Target, a putative exported protein from Burkholderia: MAKLAATVAGMHVIVAMTGKTAEVEITVYPVGQPQRRQPAVVKVQEYLDAGVSVEMILQHAMHLASTTVRTVAARHSVSALPEST

Starting antibody Fv: VH: QVQLQQPGAELVKPGASVKLSCKASGYTFTTHYIHWVKQRPGHGLEWIGEIYAKYNYINYNEKIQKKATLTADKSSSTAFMQLSSLTSEDSAVYYCARSTIEGGFDVWGAGTTVTVSS VL: DILLTQSPAILSVSPGERVSFSCRASQSISKYLHWYQQRTNGSPRLLIKYASTLESGIPSRFSGSGSGTDFTLSINSVESEDIANYYCQQDDSFVYTFGSGTKLEIK

This is the structural model for those sequences.
């Protein structure tokens, strides 16, 4: 199974190509915890048909997933700041 | 020539810690995972964990007691595993191995024999 | 948690015989299984990727087959240099598991 994995803002972010169908699974879960979340699944057959490599597909998926995780983390940090009087 | 260089042996006392090195050469260190594998006499191969230095990813085998801390130094192309609170059950050969994003441990180090004794 | 069961623990054959190694997974792992050879005092060596793909530099007498839960490594004519332990390894999860190994001996 082809995979790229990253640690982003305290989260494991994993994008993997499954062997059953032309699909990428995107898994995100906190570092130090067991993986319990259902992966998001994205169909990528059109990219494969266009000759895009598995590595490039996974790199793109990782960029999108990591950007989303960073955006959510930034929103939580802003929400957690004390309100000034 | 692609190589993973490991020191041959470490002798350590019970309760101590040891830091094992795995120096990569002949390829771009950040394009591959580095895995650590334990082999005790009379036991098979046990996967300890992996590191992917490009994205600062570290994952451990959740089914074994955590003894290991994995790190990497990109500037020296070296992966490290620190083993802590050593007991006789930690006496083993410890291999490092690499894989591409597609898997398969295609290059292995020669292994470091760790002996824990008084 | 994916368990890999290898059987038998020891295979004893004469030179030139065909031998087969069995690996069974506790759940379907599709084709995400690799085979390794480890000679006495040596490091493991990758033989077969994805159940059936021969690694570069490995002799053609080695082959692999299977998918799902049942996998086989075969040597079609055993040579003395093939005396070793053989391990399967699953690659269908974020935690890797090795089988218990099968030792090949020459009579």
């Amino acid at each position: 199974m082809a995979k790229l994995a990253a640690t982003v803002a305290g989260m494991h972010v994993i994008v993997a190509m499954t062997g059953k169908t032309a699909e990428v699974e995107i898994t995100v879960y906190p570092v130090g915890q067991p993986q319990r979340r259902q992966p998001a699944v994205v169909k990528v057959q059109e990219y494969l048909d266009a000759g895009v490599s598995v590595e490039m597909i996974l790199q793109h998926a990782m960029h999108l997933a990591s950007t989303t995780v960073r955006t959510v983390a930034a929103r939580h940090s802003v929400s957690a700041l004390p309100e000034s009087t | 020539q692609v190589q993973l260089q490991q020191p041959g042996a470490e002798l350590v006392k019970p309760g101590a810690s040891v830091k094992l090195s795995c120096k990569a050469s002949g390829y771009t260190f950040t394009t591959h995972y580095i895995h650590w594998v334990k082999q005790r006499p009379g036991h098979g191969l046990e996967w300890i964990g992996e590191i992917y230095a490009k994205y600062n990813y570290i994952n451990y085998n959740e089914k074994i007691q955590k003894k290991a801390t994995l790190t990497a130094d990109k500037s020296s192309s070296t992966a490290f595993m620190q083993l802590s609170s050593l007991t006789s059950e930690d006496s083993a050969v410890y291999y490092c191995a690499r894989s591409t994003i597609e898997g398969g441990f295609d290059v292995w180090g020669a292994g470091t024999t760790v002996t824990v004794s008084s | 948690d994916i368990l890999l069961t290898q059987s038998p623990a020891i295979l004893s054959v004469s030179p030139g015989e065909r031998v087969s190694f069995s690996c069974r997974a506790s759940q379907s792992i599709s084709k995400y299984l690799h085979w390794y050879q480890q000679r006495t005092n040596g490091s493991p060596r990758l033989l077969i990727k994805y159940a059936s793909t021969l690694e570069s530099g490995i002799p053609s007498r080695f082959s692999g087959s299977g998918s799902g839960t049942d996998f086989t490594l075969s040597i079609n004519s055993v040579e003395s240099e093939d005396i070793a332990n053989y391990y399967c390894q699953q690659d269908d999860s974020f935690v890797y598991t090795f089988g218990s190994g099968t030792k090949l001996e020459i009579k």

The site centres on the target's N-terminal stretch, Met1 to Thr7, mostly a strand. Nearby lie strand residues His12, Ile14 and Thr27, and a helical face bearing Val54, Glu55 and Met62.

Antibody residues are marked HC (heavy chain) or LC (light chain), unmarked residues are the target's, and numbering is sequential along each chain. All structures are predicted, and every outcome is computed from their interfaces, not measured. Each step is compared with the parent, the best design so far.

## Step 1

HC Y57F + LC Y96M leaves predicted affinity about level, and the parent stays. In CDR-H2, HC Phe57 keeps Ala6 but trades Ala5, His12 and Ile14 for Leu4 and Met62. LC Met96 cannot make the tyrosine's hydrogen bond to Lys3. New contacts may compensate, including a backbone hydrogen bond between LC Asp91 and Lys3.

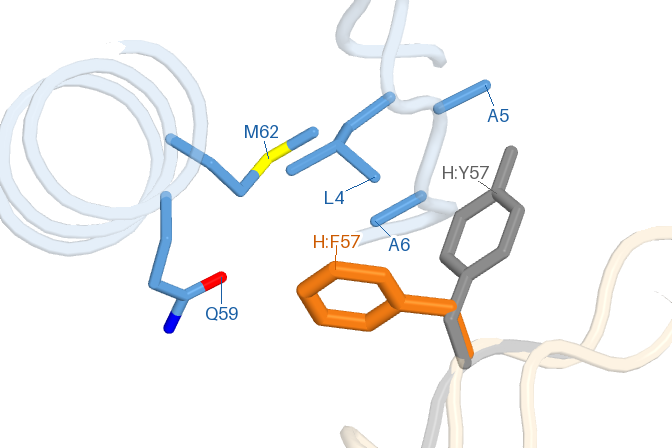
HC Y57F near Leu4, Ala6 and Met62, with the old binder overlaid on the new pose (old side chain gray, new orange, target blue). In every panel, a dashed line is a polar contact in that particular model; the discussion ignores those that don't recur across predictions.

## Step 2

HC E50Q + HC Y52A comes out far behind in the prediction. No reliable pose emerges. In the parent's CDR-H2, HC Glu50 forms a salt bridge with Lys3 and HC Tyr52 rests against Leu4. Removing both the charge and the ring plausibly loosens the grip on this strand.

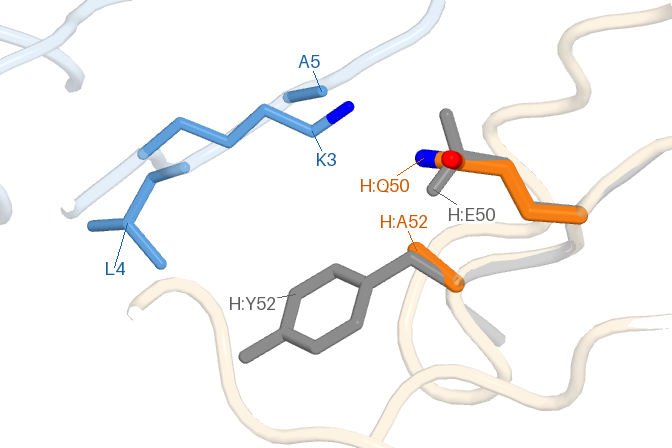
HC E50Q + HC Y52A by Lys3 and Leu4, overlaid on the parent's pose.

## Step 3

With HC I101K + LC D91S, predicted affinity falls sharply. The model cannot place the antibody confidently. HC Ile101 in CDR-H3 pairs backbones with Lys3 and packs against Leu4 and Glu55, so lysine may bring unwelcome charge to a partly nonpolar spot. LC Asp91 only grazes Met1, but its share cannot be separated.

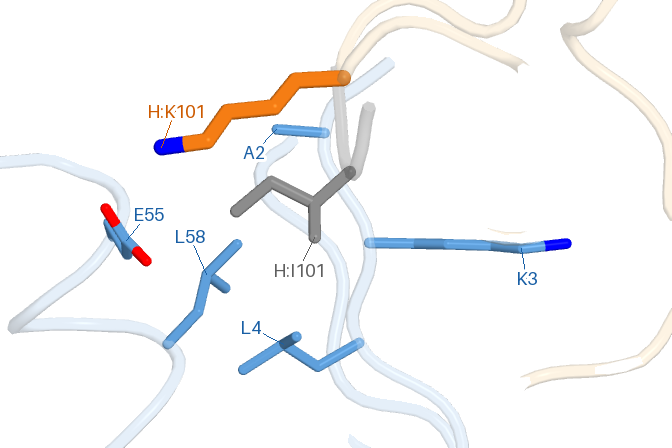
HC I101K near Lys3, Leu4 and Glu55, overlaid on the parent's pose.

## Step 4

HC N56F + HC E102I also drops far behind in the prediction. The pose is uncertain. HC Asn56 makes a backbone hydrogen bond to Thr7, and HC Glu102 brushes Met1 and Ala2. Neither contact obviously needs the old side chain, so the loss is unexplained.

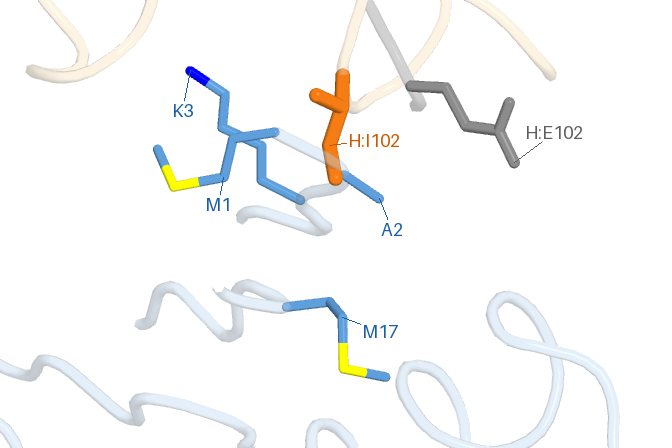
HC E102I near Met1 and Ala2, overlaid on the parent's pose.

## Step 5

Predicted affinity falls steeply for HC K54P + LC F94Y. No dependable complex forms. LC Phe94 in CDR-L3 lies against Ile14, Thr27 and Gln35, where an added hydroxyl might fit poorly. HC Lys54 hardly reaches Gln59, but proline could distort CDR-H2.

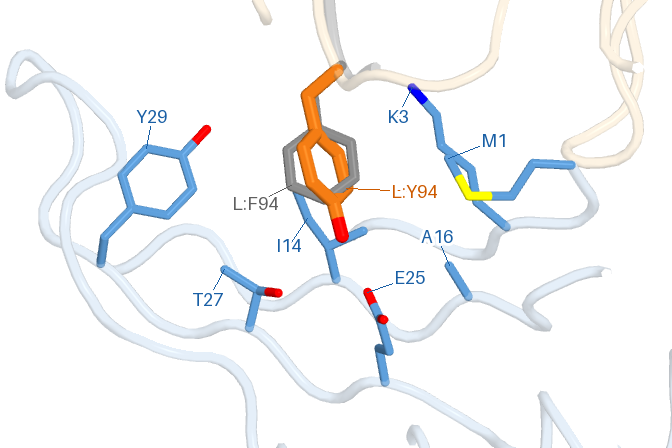
LC F94Y near Ile14 and Thr27, overlaid on the parent's pose.

## Step 6

HC Y52I + LC F94S comes out behind in the prediction. HC Ile52 gives up the packing on Leu4 and merely skims Ala5, while LC Ser94 holds no lasting contact. The lost aromatic surface is the likely cost.

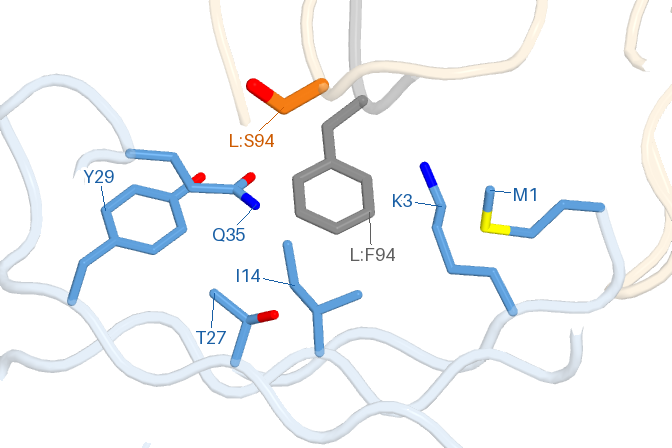
LC F94S near Ile14, Thr27 and Gln35.

## Step 7

For HC I58L + LC Y32L, predicted affinity falls a long way. No trustworthy pose results. LC Tyr32 in CDR-L1 covers Met1, whereas HC Ile58 only grazes Thr7 and His12. Leucine may suit the target's N-terminus poorly, though neither replacement is isolated.

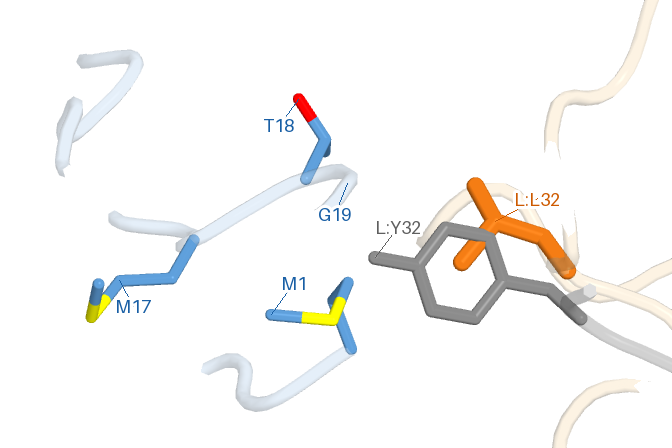
LC Y32L near Met1 and Met17.

## Step 8

HC E50I + HC Y52I lands far behind in the prediction. The antibody has no convincing placement. HC Ile52 still allowed a pose in step 6, which points toward the loss of HC Glu50: isoleucine offers Lys3 no countercharge.

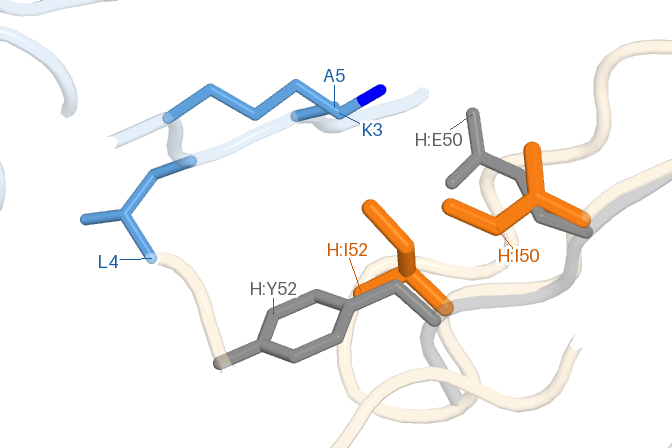
HC E50I + HC Y52I by Lys3 and Leu4, overlaid on the parent's pose.

## Step 9

HC Y52F + HC Y55L ties with the parent in the prediction and is not kept. HC Phe52 still packs against Leu4. HC Leu55 retains Ala5, Ala6 and the backbone pairing with Thr7, and adds Met62. Neither tyrosine hydroxyl seems essential on this nonpolar patch.

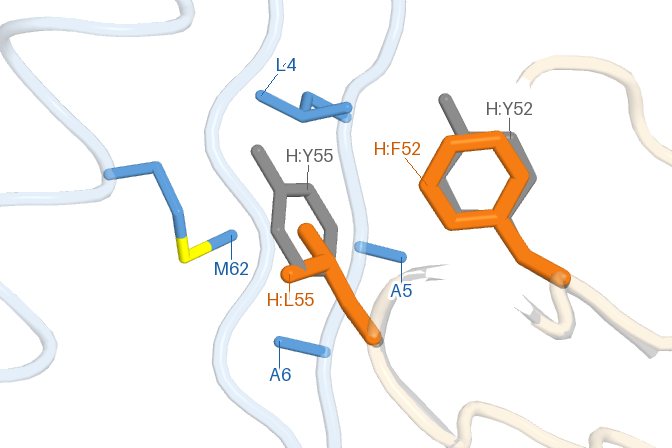
HC Y52F + HC Y55L near Leu4, Ala5, Ala6 and Met62.

## Step 10

Predicted affinity holds roughly steady with HC Y55H + LC Y50H, so the parent remains. HC His55 keeps the Thr7 pairing, packs against Leu4 and Ala6, and hydrogen-bonds to the Ala5 backbone. HC Ile101 gains packing on Lys3, while LC His50 loses a marginal touch on Met1.

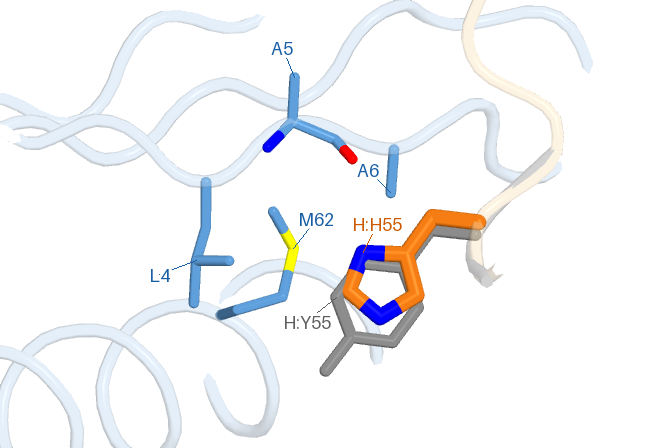
HC Y55H near Leu4, Ala5 and Ala6.

## Step 11

HC Y55N + HC E102M comes out far behind in the prediction. Its pose is unresolved. Asparagine may cover Ala5 and Ala6 less well than tyrosine, leucine or histidine, although the methionine in CDR-H3 could also be responsible.

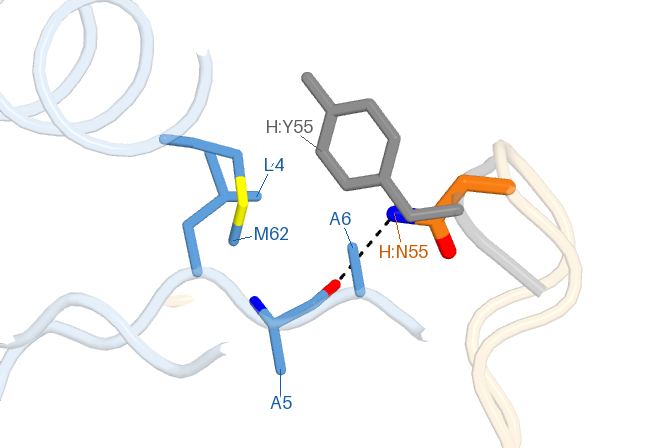
HC Y55N near Ala5, Ala6 and Met62.

## Step 12

Under LC Y32L + LC D91F, predicted affinity falls heavily. No confident arrangement is found. Both positions border Met1, and the pair removes a hydroxyl and a carboxylate, possibly leaving the chain terminus short of polar partners.

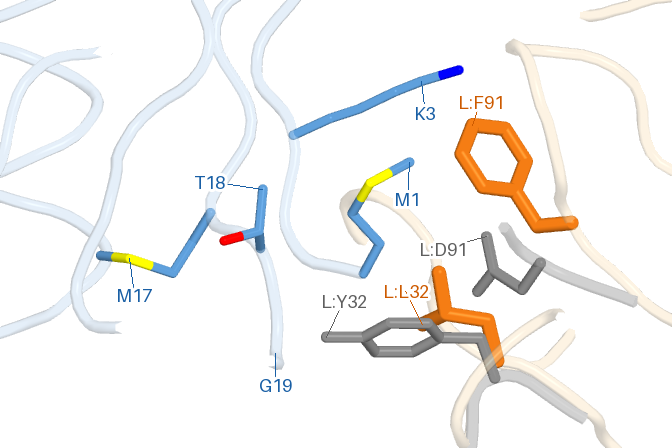
LC Y32L + LC D91F near Met1 and Lys3, overlaid on the parent's pose.

## Step 13

HC Y33M + HC I101W ends far behind in the prediction. The binding mode is undefined. HC Tyr33 in CDR-H1 packs against Lys3 and hydrogen-bonds to the backbones of Lys3 and Ala5. Methionine lacks its ring and hydroxyl, and tryptophan may crowd the space HC Ile101 fills beside Leu4.

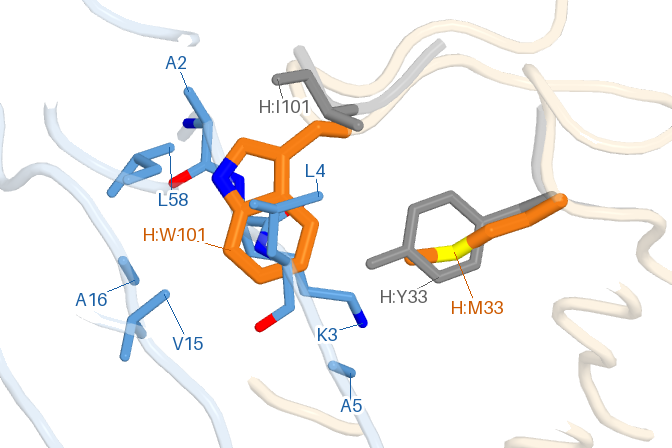
HC Y33M + HC I101W near Lys3, Leu4 and Ala5, overlaid on the parent's pose.

## Step 14

Predicted affinity falls with HC Y55H + HC Y57F. Both new rings keep the tyrosines' contacts, from Ala5 to Ile14, so the contacts do not explain the decline. Each replacement appeared earlier in a neutral pair, a warning that tolerance depends on context.

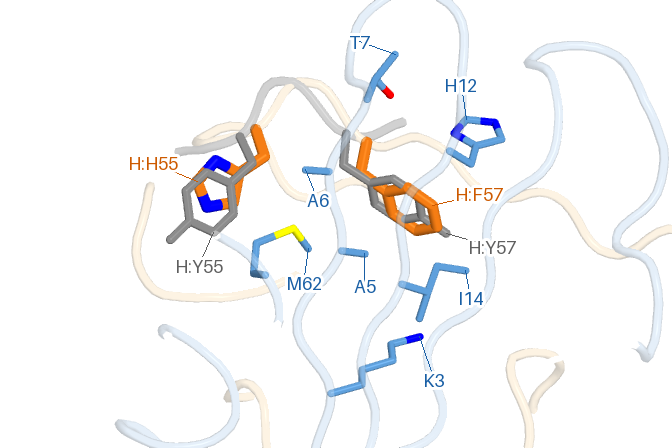
HC Y55H + HC Y57F near Ala5, Ala6, His12 and Ile14.

## Step 15

HC Y33F + LC Y32D comes out ahead in the prediction and becomes the parent. HC Phe33 gives up two hydrogen bonds but packs against both Lys3 and Ala5, suggesting that the ring matters more than the hydroxyl. LC Asp32 only brushes Met1, though its charge may suit the N-terminus. Either replacement could drive the gain.

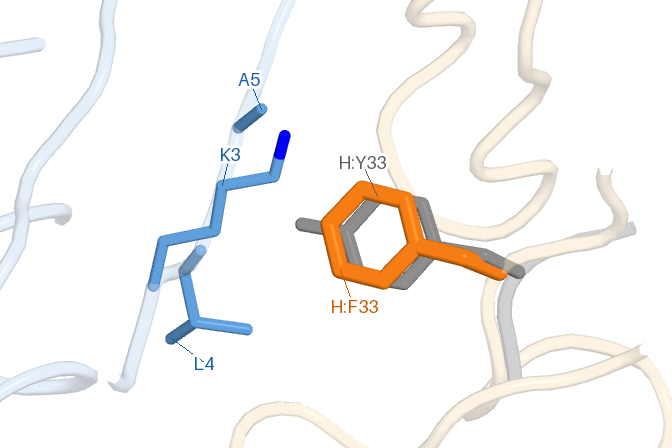
HC Y33F near Lys3, Leu4 and Ala5.

## Step 16

Predicted affinity rises with HC E102Y + LC K31N, and both are carried forward. HC Glu102 only skimmed Met1, Ala2 and Val54, whereas HC Tyr102 packs against the last two. A ring plausibly suits these nonpolar side chains better than a carboxylate. LC 31 makes no stable contact before or after, but could act indirectly.

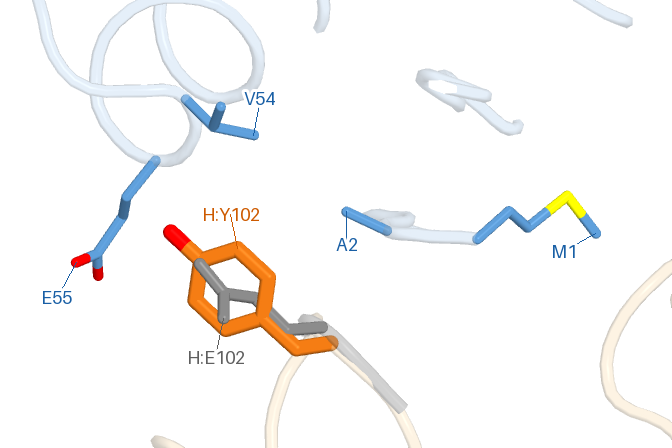
HC E102Y near Ala2, Val54 and Glu55.

## Step 17

HC E50R + LC D32L falls far behind in the prediction. No credible pose remains. Arginine turns the Lys3 salt bridge into a likely repulsion. In this parent, LC Asp32 packs against Met1 and hydrogen-bonds to its backbone, a bond leucine's side chain cannot make.

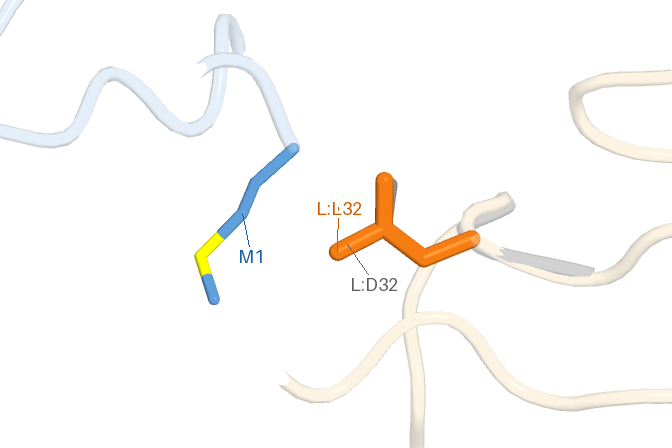
LC D32L beside Met1, overlaid on the parent's pose.

## Step 18

With HC N56D + HC T100S, predicted affinity rises, and the pair is kept. HC Asp56 preserves the backbone hydrogen bond to Thr7, and HC 100 has no lasting contact as either residue. The contacts leave this gain unexplained.

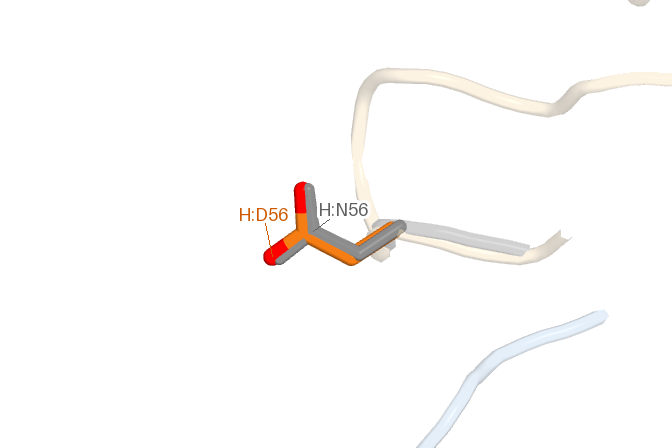
HC N56D, with no target residue close enough to draw.

## The final design

The best design comes from step 18 and carries HC Y33F + HC N56D + HC T100S + HC E102Y + LC K31N + LC Y32D. It comes out far ahead of the start in the prediction, with a confidently modelled interface in which LC Asn31 now touches Lys20 and LC Asp91 hydrogen-bonds to the Met1 backbone.

Final sequence: VH: QVQLQQPGAELVKPGASVKLSCKASGYTFTTHFIHWVKQRPGHGLEWIGEIYAKYDYINYNEKIQKKATLTADKSSSTAFMQLSSLTSEDSAVYYCARSSIYGGFDVWGAGTTVTVSS VL: DILLTQSPAILSVSPGERVSFSCRASQSISNDLHWYQQRTNGSPRLLIKYASTLESGIPSRFSGSGSGTDFTLSINSVESEDIANYYCQQDDSFVYTFGSGTKLEIK

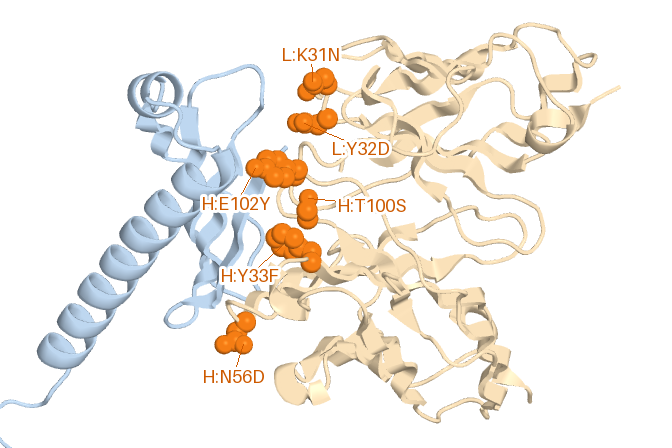
The final complex, target pale blue and antibody pale orange, with side chains that differ from the start as orange spheres.

## What this target wants

The predictions favor an antibody that grips the N-terminal strand. Lys3 is served by an acid at HC 50, a ring at HC 33 and a hydrogen bond from LC Tyr96. HC Ile101 and HC 55 pair with the strand's backbone, and aromatics at HC 52, HC 55 and HC 57 cover Leu4 to Ala6, with leucine tolerated at HC 55 in one pairing. LC Phe94 covers Ile14 and Thr27. The favored design also sets HC Tyr102 against Ala2 and Val54, and aspartates at LC 32 and LC 91 beside Met1.

The predictions disfavor removing the charge at HC 50, leucine at LC 32, lysine or tryptophan at HC 101, and nonaromatic residues at HC 52. Serine and tyrosine at LC 94 also appear only in losing designs. All replacements come in pairs, so these single-position preferences remain inferences.